User: The target is holo-[acyl-carrier-protein] synthase: MIYGVGTDIIQIARVQGVMERTNGRFAEKVLGPDELAKYHARKARSEKRGLAFLSTRFAAKEAFSKAIGLGMRWPMTWRAMELMNLPSGEPTPICHGELAAWLAERGLSVRVSVSDEHDFAVAFAIAERAGGAASQPTAL

The starting nanobody, numbered sequentially along its chain, is: EVQLVESGGGLVQAGGSLRLSCAASGSISSIDVMGWYRQAPGKQRVVVASISDGGVTEYSNSVKGRFTISRDNAKNTVYLQMNSLKPEDTAVYYCWLVDSLDRLYWGQGTQVTVSS

The two are predicted to dock like this:
Amino acid sequence: MIYGVGTDIIQIARVQGVMERTNGRFAEKVLGPDELAKYHARKARSEKRGLAFLSTRFAAKEAFSKAIGLGMRWPMTWRAMELMNLPSGEPTPICHGELAAWLAERGLSVRVSVSDEHDFAVAFAIAERAGGAASQPTAL
Amino acid sequence: EVQLVESGGGLVQAGGSLRLSCAASGSISSIDVMGWYRQAPGKQRVVVASISDGGVTEYSNSVKGRFTISRDNAKNTVYLQMNSLKPEDTAVYYCWLVDSLDRLYWGQGTQVTVSS
């Protein structure tokens, strides 16, 4: 069953402004180590591609935090979830540490979709809860 | 499948130098970026340096001016020249790469220990 949903939209120019004011440190606060490596790969192609990547991940973490009902409160932190791509290119949230445990205790799984176009990045997240440990509810 | 193998780690006195190497092997698409992370005991992994296929480099502020990253595209190898080493540089150093298909790979890490 659907536990919660979250969405977020952000102007890429706003993210650019925060990066300028923080001298680039914003990316290190928001992105986990695997995301940050990919951010650097995008940025090497162009500053615009780097900013788009960072903006989609920022939006994804906001949307994710809303879908699970925590917002940015422990155990949900910026780096506790990394949005990585499968070999197919499909984005998949990878959760770490206490956040991973928190989700498992509640039987929650989350799917995330992101898009960017022109000056905006958008993310959608859906958190789903399976029934009890042995049950497999498929009816709505 | 891609494998990354680091070498060149070890024990060195403060003020000394080390050179790390990392060779990529296997079924490799073009490599967009190669880089280095490090993880000190009890701390999170942090970026050290990266280099693009076009030679564009980036460094963390803590190593800028002391470390130099380079790559040999023909050998699919990245190097990290570490000069003026400090005890604070003691960590496991991991190489990483992102290929042209946006796939991320990590090495197993090599220990660098800087004694005073």

Advisor: All structures and binding outcomes here are predictions from a modelled interface, not measurements.

User: What does Val33Phe do in the binder's CDR1?

Advisor: Val33 rests against target Ala41. With phenylalanine, predicted affinity falls sharply, and the mutant has no reliable bound arrangement. The ring is probably too bulky for a position so close to the target helix.

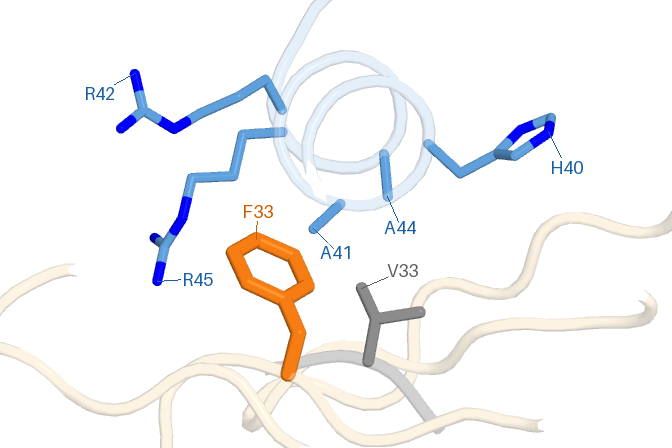
Val33Phe near target His40, Ala41, Arg42, Ala44 and Arg45, with the old side chain gray, the new one orange and target residues blue. Only one of the repeated predictions is pictured each time, with dashes for its possible hydrogen bonds; some don't hold up in repeat predictions, and the text doesn't count them.

User: And Val98Arg, in CDR3?

Advisor: Val98 also lies against target Ala41. The calculation strongly disfavors this mutant and cannot place it with confidence. Arginine may crowd the helix while bringing positive charge near target Lys38 and Arg42.

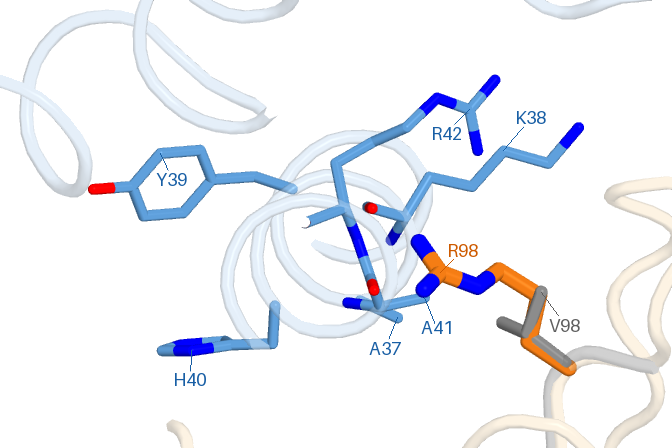
Val98Arg overlaid on the earlier pose, beside target Ala37 through Arg42.

User: What about Trp96Val?

Advisor: This CDR3 tryptophan presses on target Ala37. Computed binding goes up substantially, making this the best design so far. Valine only grazes Ala37, but binder Tyr37 now packs against target Leu36 and Ala37, and binder Leu104 against target Lys38. Tyr37 loses its hydrogen bond to the backbone of target Pro33, and binder Trp106 its packing on target Asp34. Removing the large ring may let its neighbors settle closer to the helix.

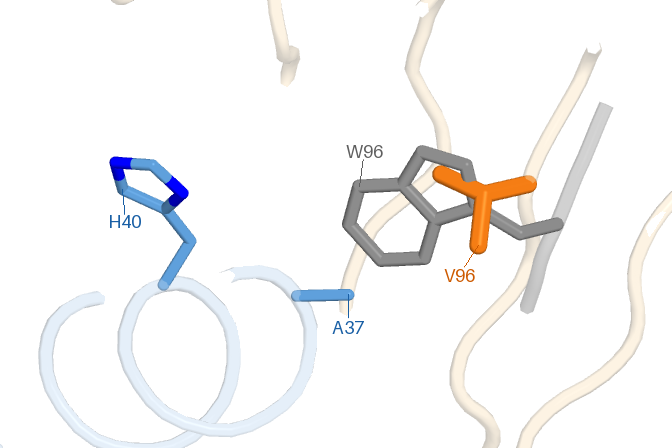
Trp96Val beside target Ala37 and His40.

User: With Trp96Val carried forward, what does Val33Gly do?

Advisor: Val33 still meets target Ala41. The mutant is a much poorer predicted binder. Glycine makes no lasting contact, although binder Ser50 and Val96 gain packing on target His40 and Ala37, respectively. Losing the side chain probably uncovers Ala41 and may loosen the loop.

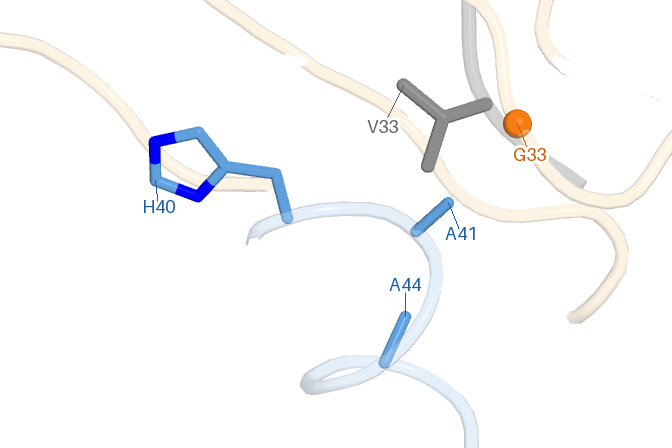
Val33Gly with target His40, Ala41 and Ala44.

User: How does Asp102Arg fare?

Advisor: Asp102, in CDR3, forms salt bridges with target Lys38 and Arg42. It also packs against Lys38 and hydrogen-bonds to it through the binder backbone. Predicted affinity falls steeply, and no dependable pose emerges. A positive side chain is likely repelled by this basic patch.

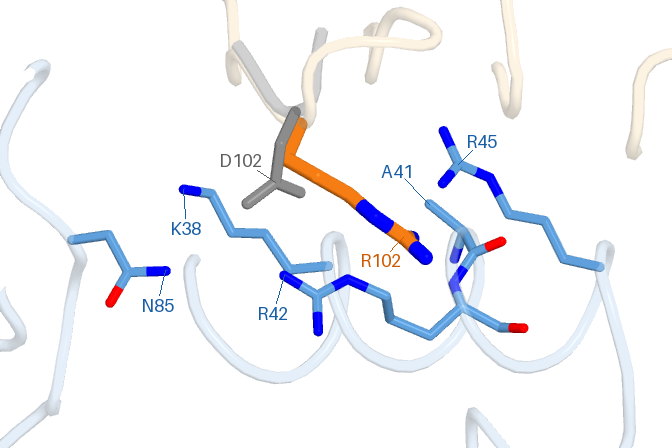
Asp102Arg overlaid on the earlier pose, near target Lys38, Arg42 and Arg45.

User: What happens with Leu104Lys?

Advisor: This CDR3 leucine lies against target Asp34 and Lys38. Computed binding goes down a long way, leaving the placement uncertain. Lysine could in principle pair with Asp34, but lost hydrophobic packing and repulsion from Lys38 may outweigh that.

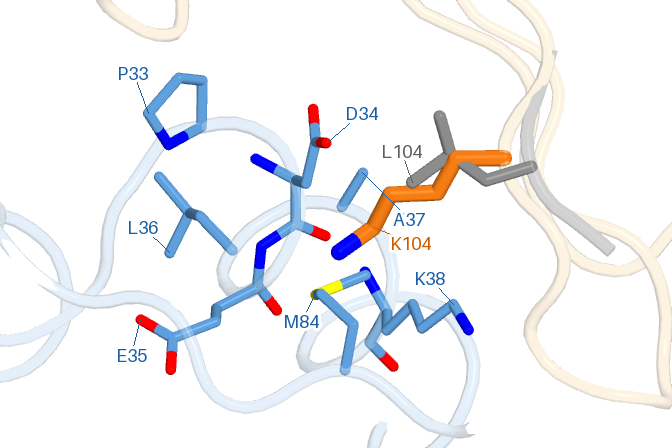
Leu104Lys overlaid on the earlier pose, near target Asp34, Ala37 and Lys38.

User: And Glu58Trp, in CDR2?

Advisor: Glu58 forms a salt bridge with target Lys43. The change is disfavored by the calculation. Tryptophan leans on target His40 instead, and binder Val47 loses its packing against target Glu28. The ring contact apparently does not repay the lost charge pair.

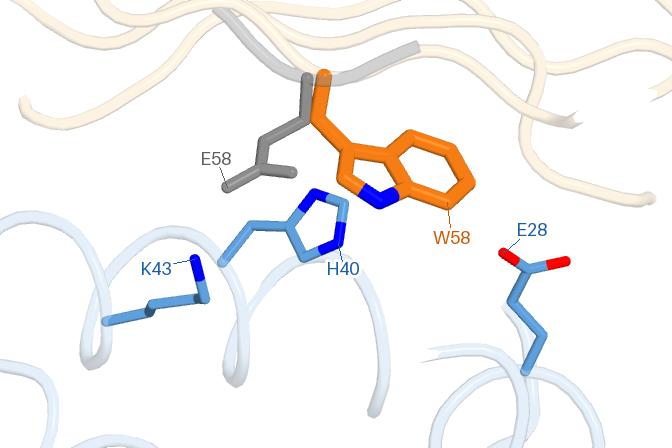
Glu58Trp with target Glu28, His40 and Lys43.

User: What does Ser50Pro do?

Advisor: Ser50, in CDR2, only brushes target His40. Predicted affinity rises, and this becomes the best design so far. Proline packs against His40, though binder Leu104 gives up its packing on target Lys38. The compact ring probably offers the histidine a nonpolar surface while restraining the binder's backbone.

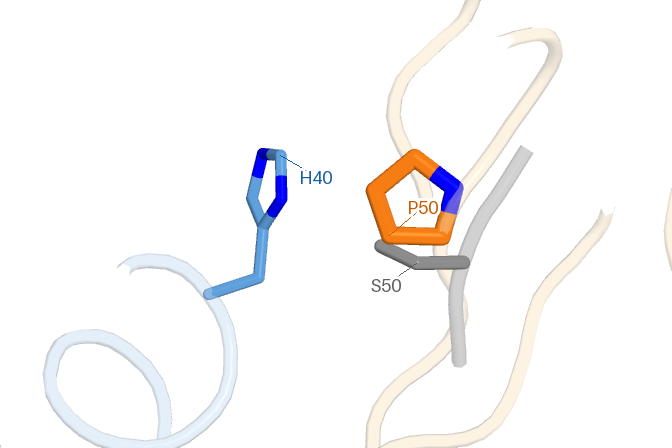
Ser50Pro beside target His40.

User: Building on Trp96Val+Ser50Pro, what about Ser52Asn?

Advisor: This CDR2 serine has only a glancing contact with target Ala44. The mutant is a poorer predicted binder, even though asparagine packs against Ala44. The contacts do not explain the decline.

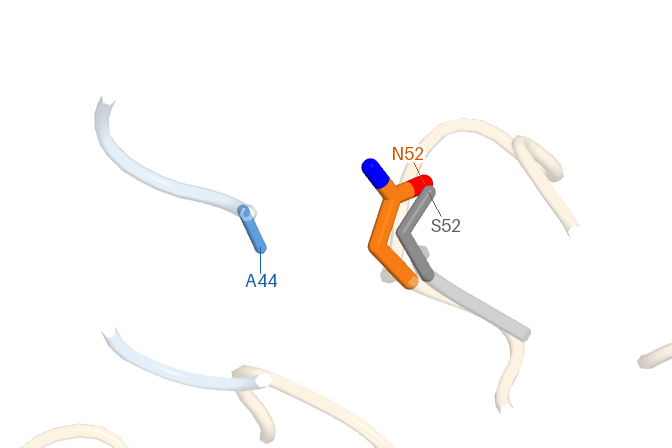
Ser52Asn beside target Ala44.

User: How about Val98Met?

Advisor: In the best design so far, Val98 sits against target Ala37 and Ala41. Predicted affinity falls heavily, and the complex cannot be modelled confidently. Methionine is also hydrophobic, which suggests that the problem is its length or shape.

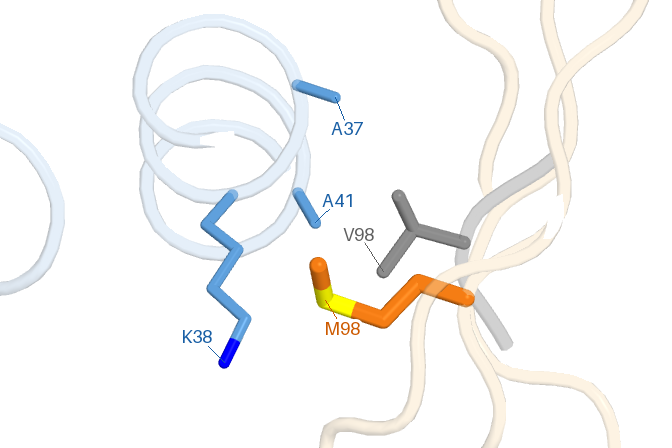
Val98Met with target Ala37, Lys38 and Ala41.

User: What comes of Ser100Asp?

Advisor: Ser100, in CDR3, just reaches target Arg45. The calculation strongly disfavors the change. Aspartate likewise only skims Arg45, forming no salt bridge despite its opposite charge. The contacts leave so large a loss unexplained.

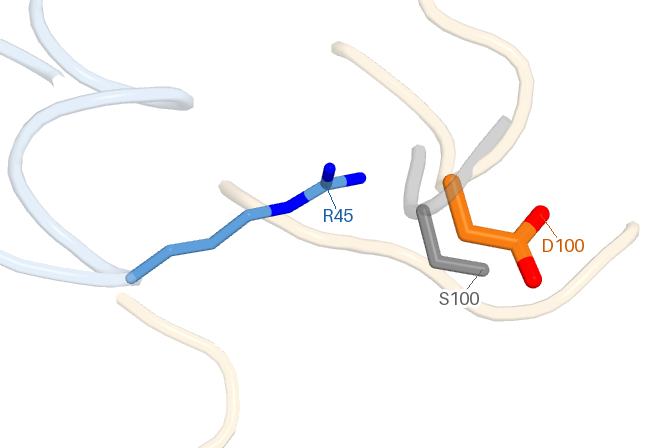
Ser100Asp beside target Arg45.

User: And Glu58Ile?

Advisor: Glu58 still pairs with target Lys43. Computed binding goes down sharply. Isoleucine hardly meets the lysine and cannot form a salt bridge. Together with the tryptophan mutant, this suggests that the negative charge matters here.

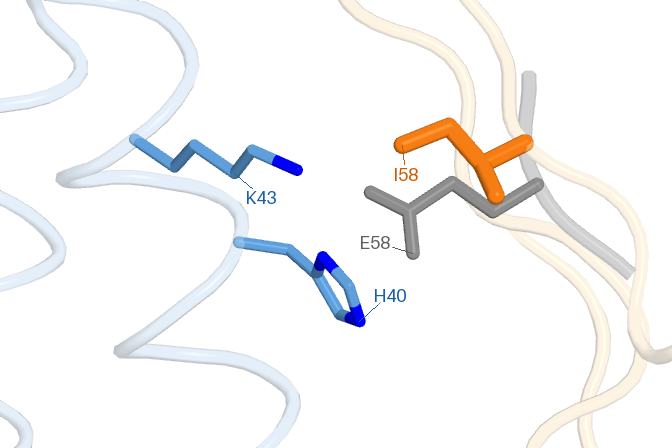
Glu58Ile with target His40 and Lys43.

User: What does Pro50Gly do?

Advisor: Pro50 rests on target His40. The result is a far poorer predicted binder with no trustworthy pose. Glycine removes both the packing surface and the backbone restraint, and either loss could be responsible.

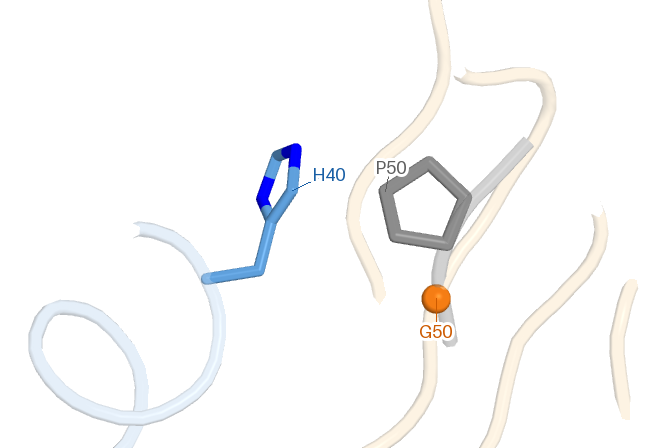
Pro50Gly beside target His40.

User: How does Asp102Tyr compare?

Advisor: Asp102 holds its salt bridges to target Lys38 and Arg42, plus its packing and backbone hydrogen bond with Lys38. Predicted affinity is about unchanged, and the change is not kept. Tyrosine preserves the hydrogen bond and lies against target Ala41 and Arg42. That packing seems to offset the lost salt bridges, so a negative charge appears optional here.

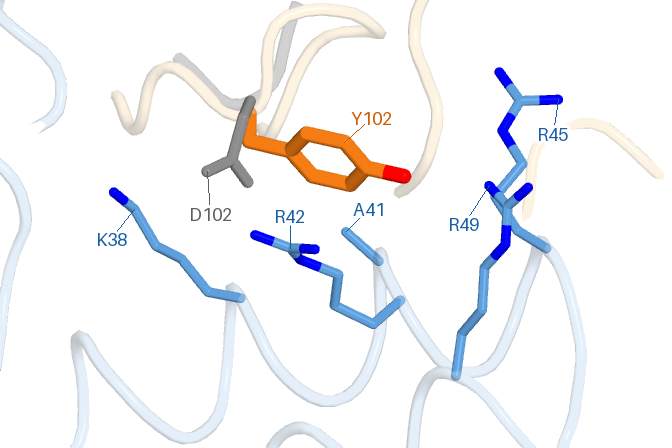
Asp102Tyr with target Lys38, Ala41, Arg42, Arg45 and Arg49.

User: What about Val33Ala?

Advisor: Val33 covers target Ala41. Computed binding stays roughly level, so valine remains. Alanine keeps the Ala41 contact, while binder Ser52 and Val96 gain packing on target Ala44 and Ala37, respectively. Given the glycine and phenylalanine results, this position seems to need a small side chain, and a methyl group suffices.

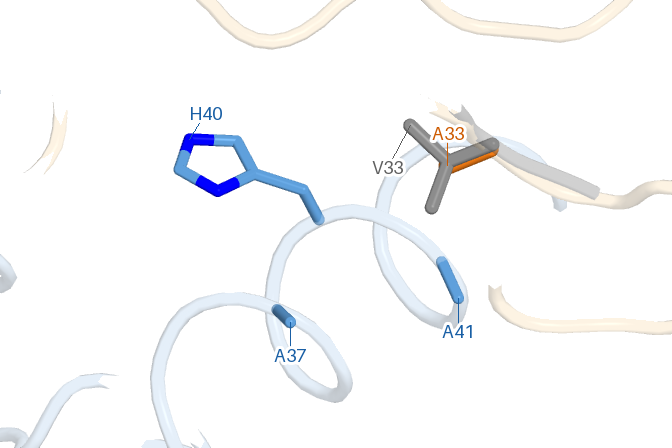
Val33Ala with target Ala37, His40 and Ala41.

User: What happens with Val98Tyr?

Advisor: Val98 touches target Ala37 and Ala41, one helical turn apart. The mutant is heavily disfavored by the calculation and finds no convincing placement. There is probably too little room for a phenol ring over those alanines.

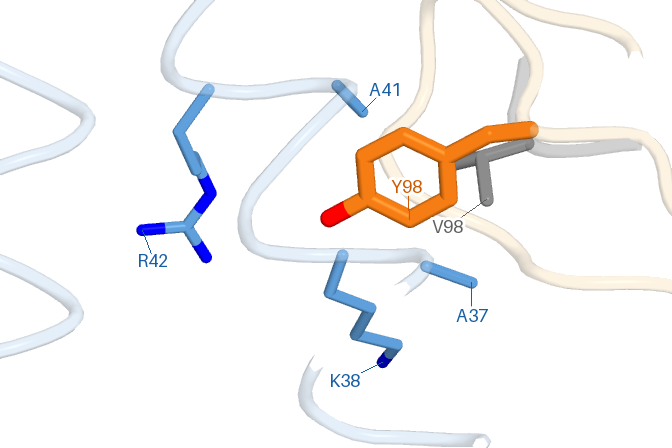
Val98Tyr overlaid on the earlier pose, near target Ala37, Lys38, Ala41 and Arg42.

User: And Pro50Leu?

Advisor: Proline's partner is target His40. Predicted affinity falls by a wide margin. Leucine still packs there, as binder Glu58 now does too. Binder Tyr37 regains its hydrogen bond to the backbone of target Pro33, while binder Arg45 loses its packing on that residue. Contact with His40 thus seems insufficient, and proline's compactness or rigidity may be what counts.

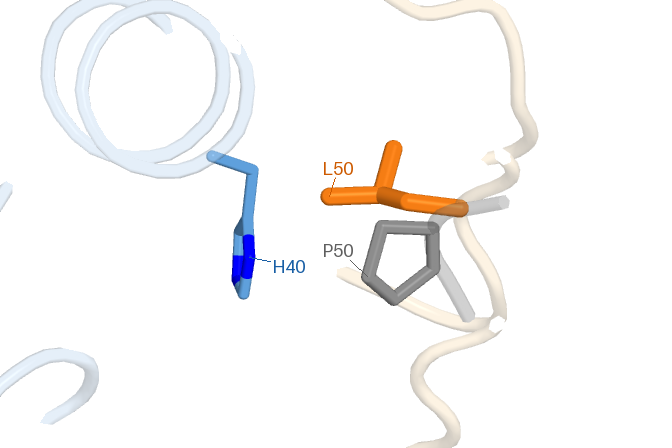
Pro50Leu beside target His40.

User: What does Val98Phe do?

Advisor: Val98 nestles against target Ala37 and Ala41. Computed binding goes down steeply, with no reliable pose. Phenylalanine lacks tyrosine's hydroxyl yet fares similarly, so bulk is the likeliest cause, in line with arginine and methionine.

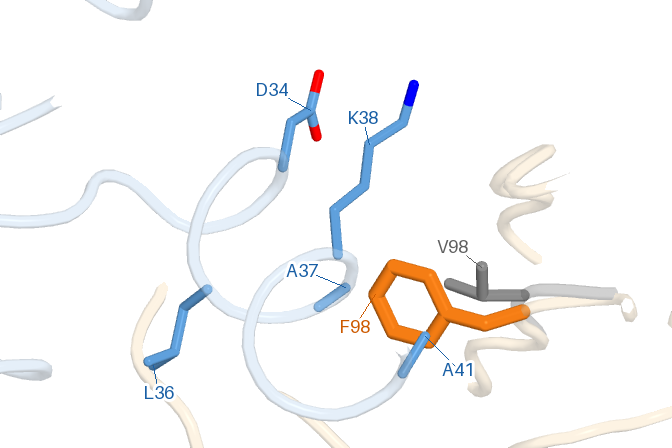
Val98Phe overlaid on the earlier pose, near target Ala37, Lys38 and Ala41.

User: Which design is best overall?

Advisor: Trp96Val+Ser50Pro is a far better predicted binder than the starting nanobody, and its interface is modelled with confidence. Its sequence is: EVQLVESGGGLVQAGGSLRLSCAASGSISSIDVMGWYRQAPGKQRVVVAPISDGGVTEYSNSVKGRFTISRDNAKNTVYLQMNSLKPEDTAVYYCVLVDSLDRLYWGQGTQVTVSS

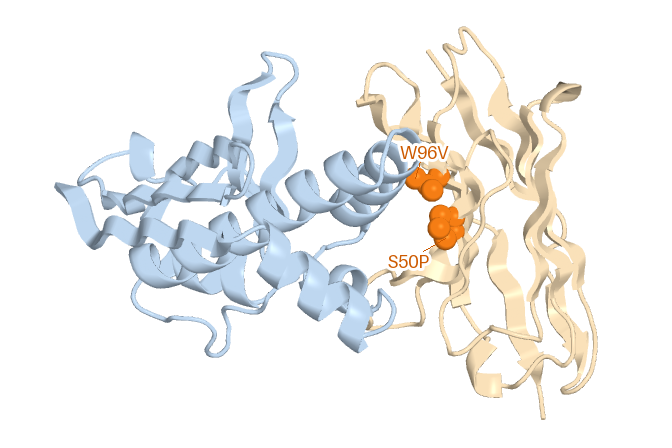
The whole final complex, with the target pale blue, the binder pale orange and the side chains from Trp96Val+Ser50Pro as orange spheres.

User: What does this target want from a binder?

Advisor: The predictions favor compact side chains against the target helix bearing Ala37, His40 and Ala41. On the binder, that means valine or alanine at 33, proline at 50, valine rather than tryptophan at 96, and valine at 98.

Around that center, they favor binder Glu58 opposite target Lys43, and binder Leu104 against target Asp34. Binder position 102 can use either aspartate for salt bridges or tyrosine for packing near target Lys38 and Arg42.

Other modelled contacts come from residues that no mutant tests. Binder Asp32 pairs with target Arg45. In the framework, binder Tyr37, Val47 and Trp106 together cover target Glu28, Pro33, Asp34, Leu36 and Ala37, while binder Gln44 and Arg45 hydrogen-bond to target Arg79.

In the binder, the predictions disfavor larger residues at 33, 50 and 98, glycine at 33 or 50, positive charge at 102 or 104, and hydrophobic replacements at 58. They also prefer serine to asparagine at 52 and to aspartate at 100, so an added contact or a nearby opposite charge does not by itself raise predicted affinity.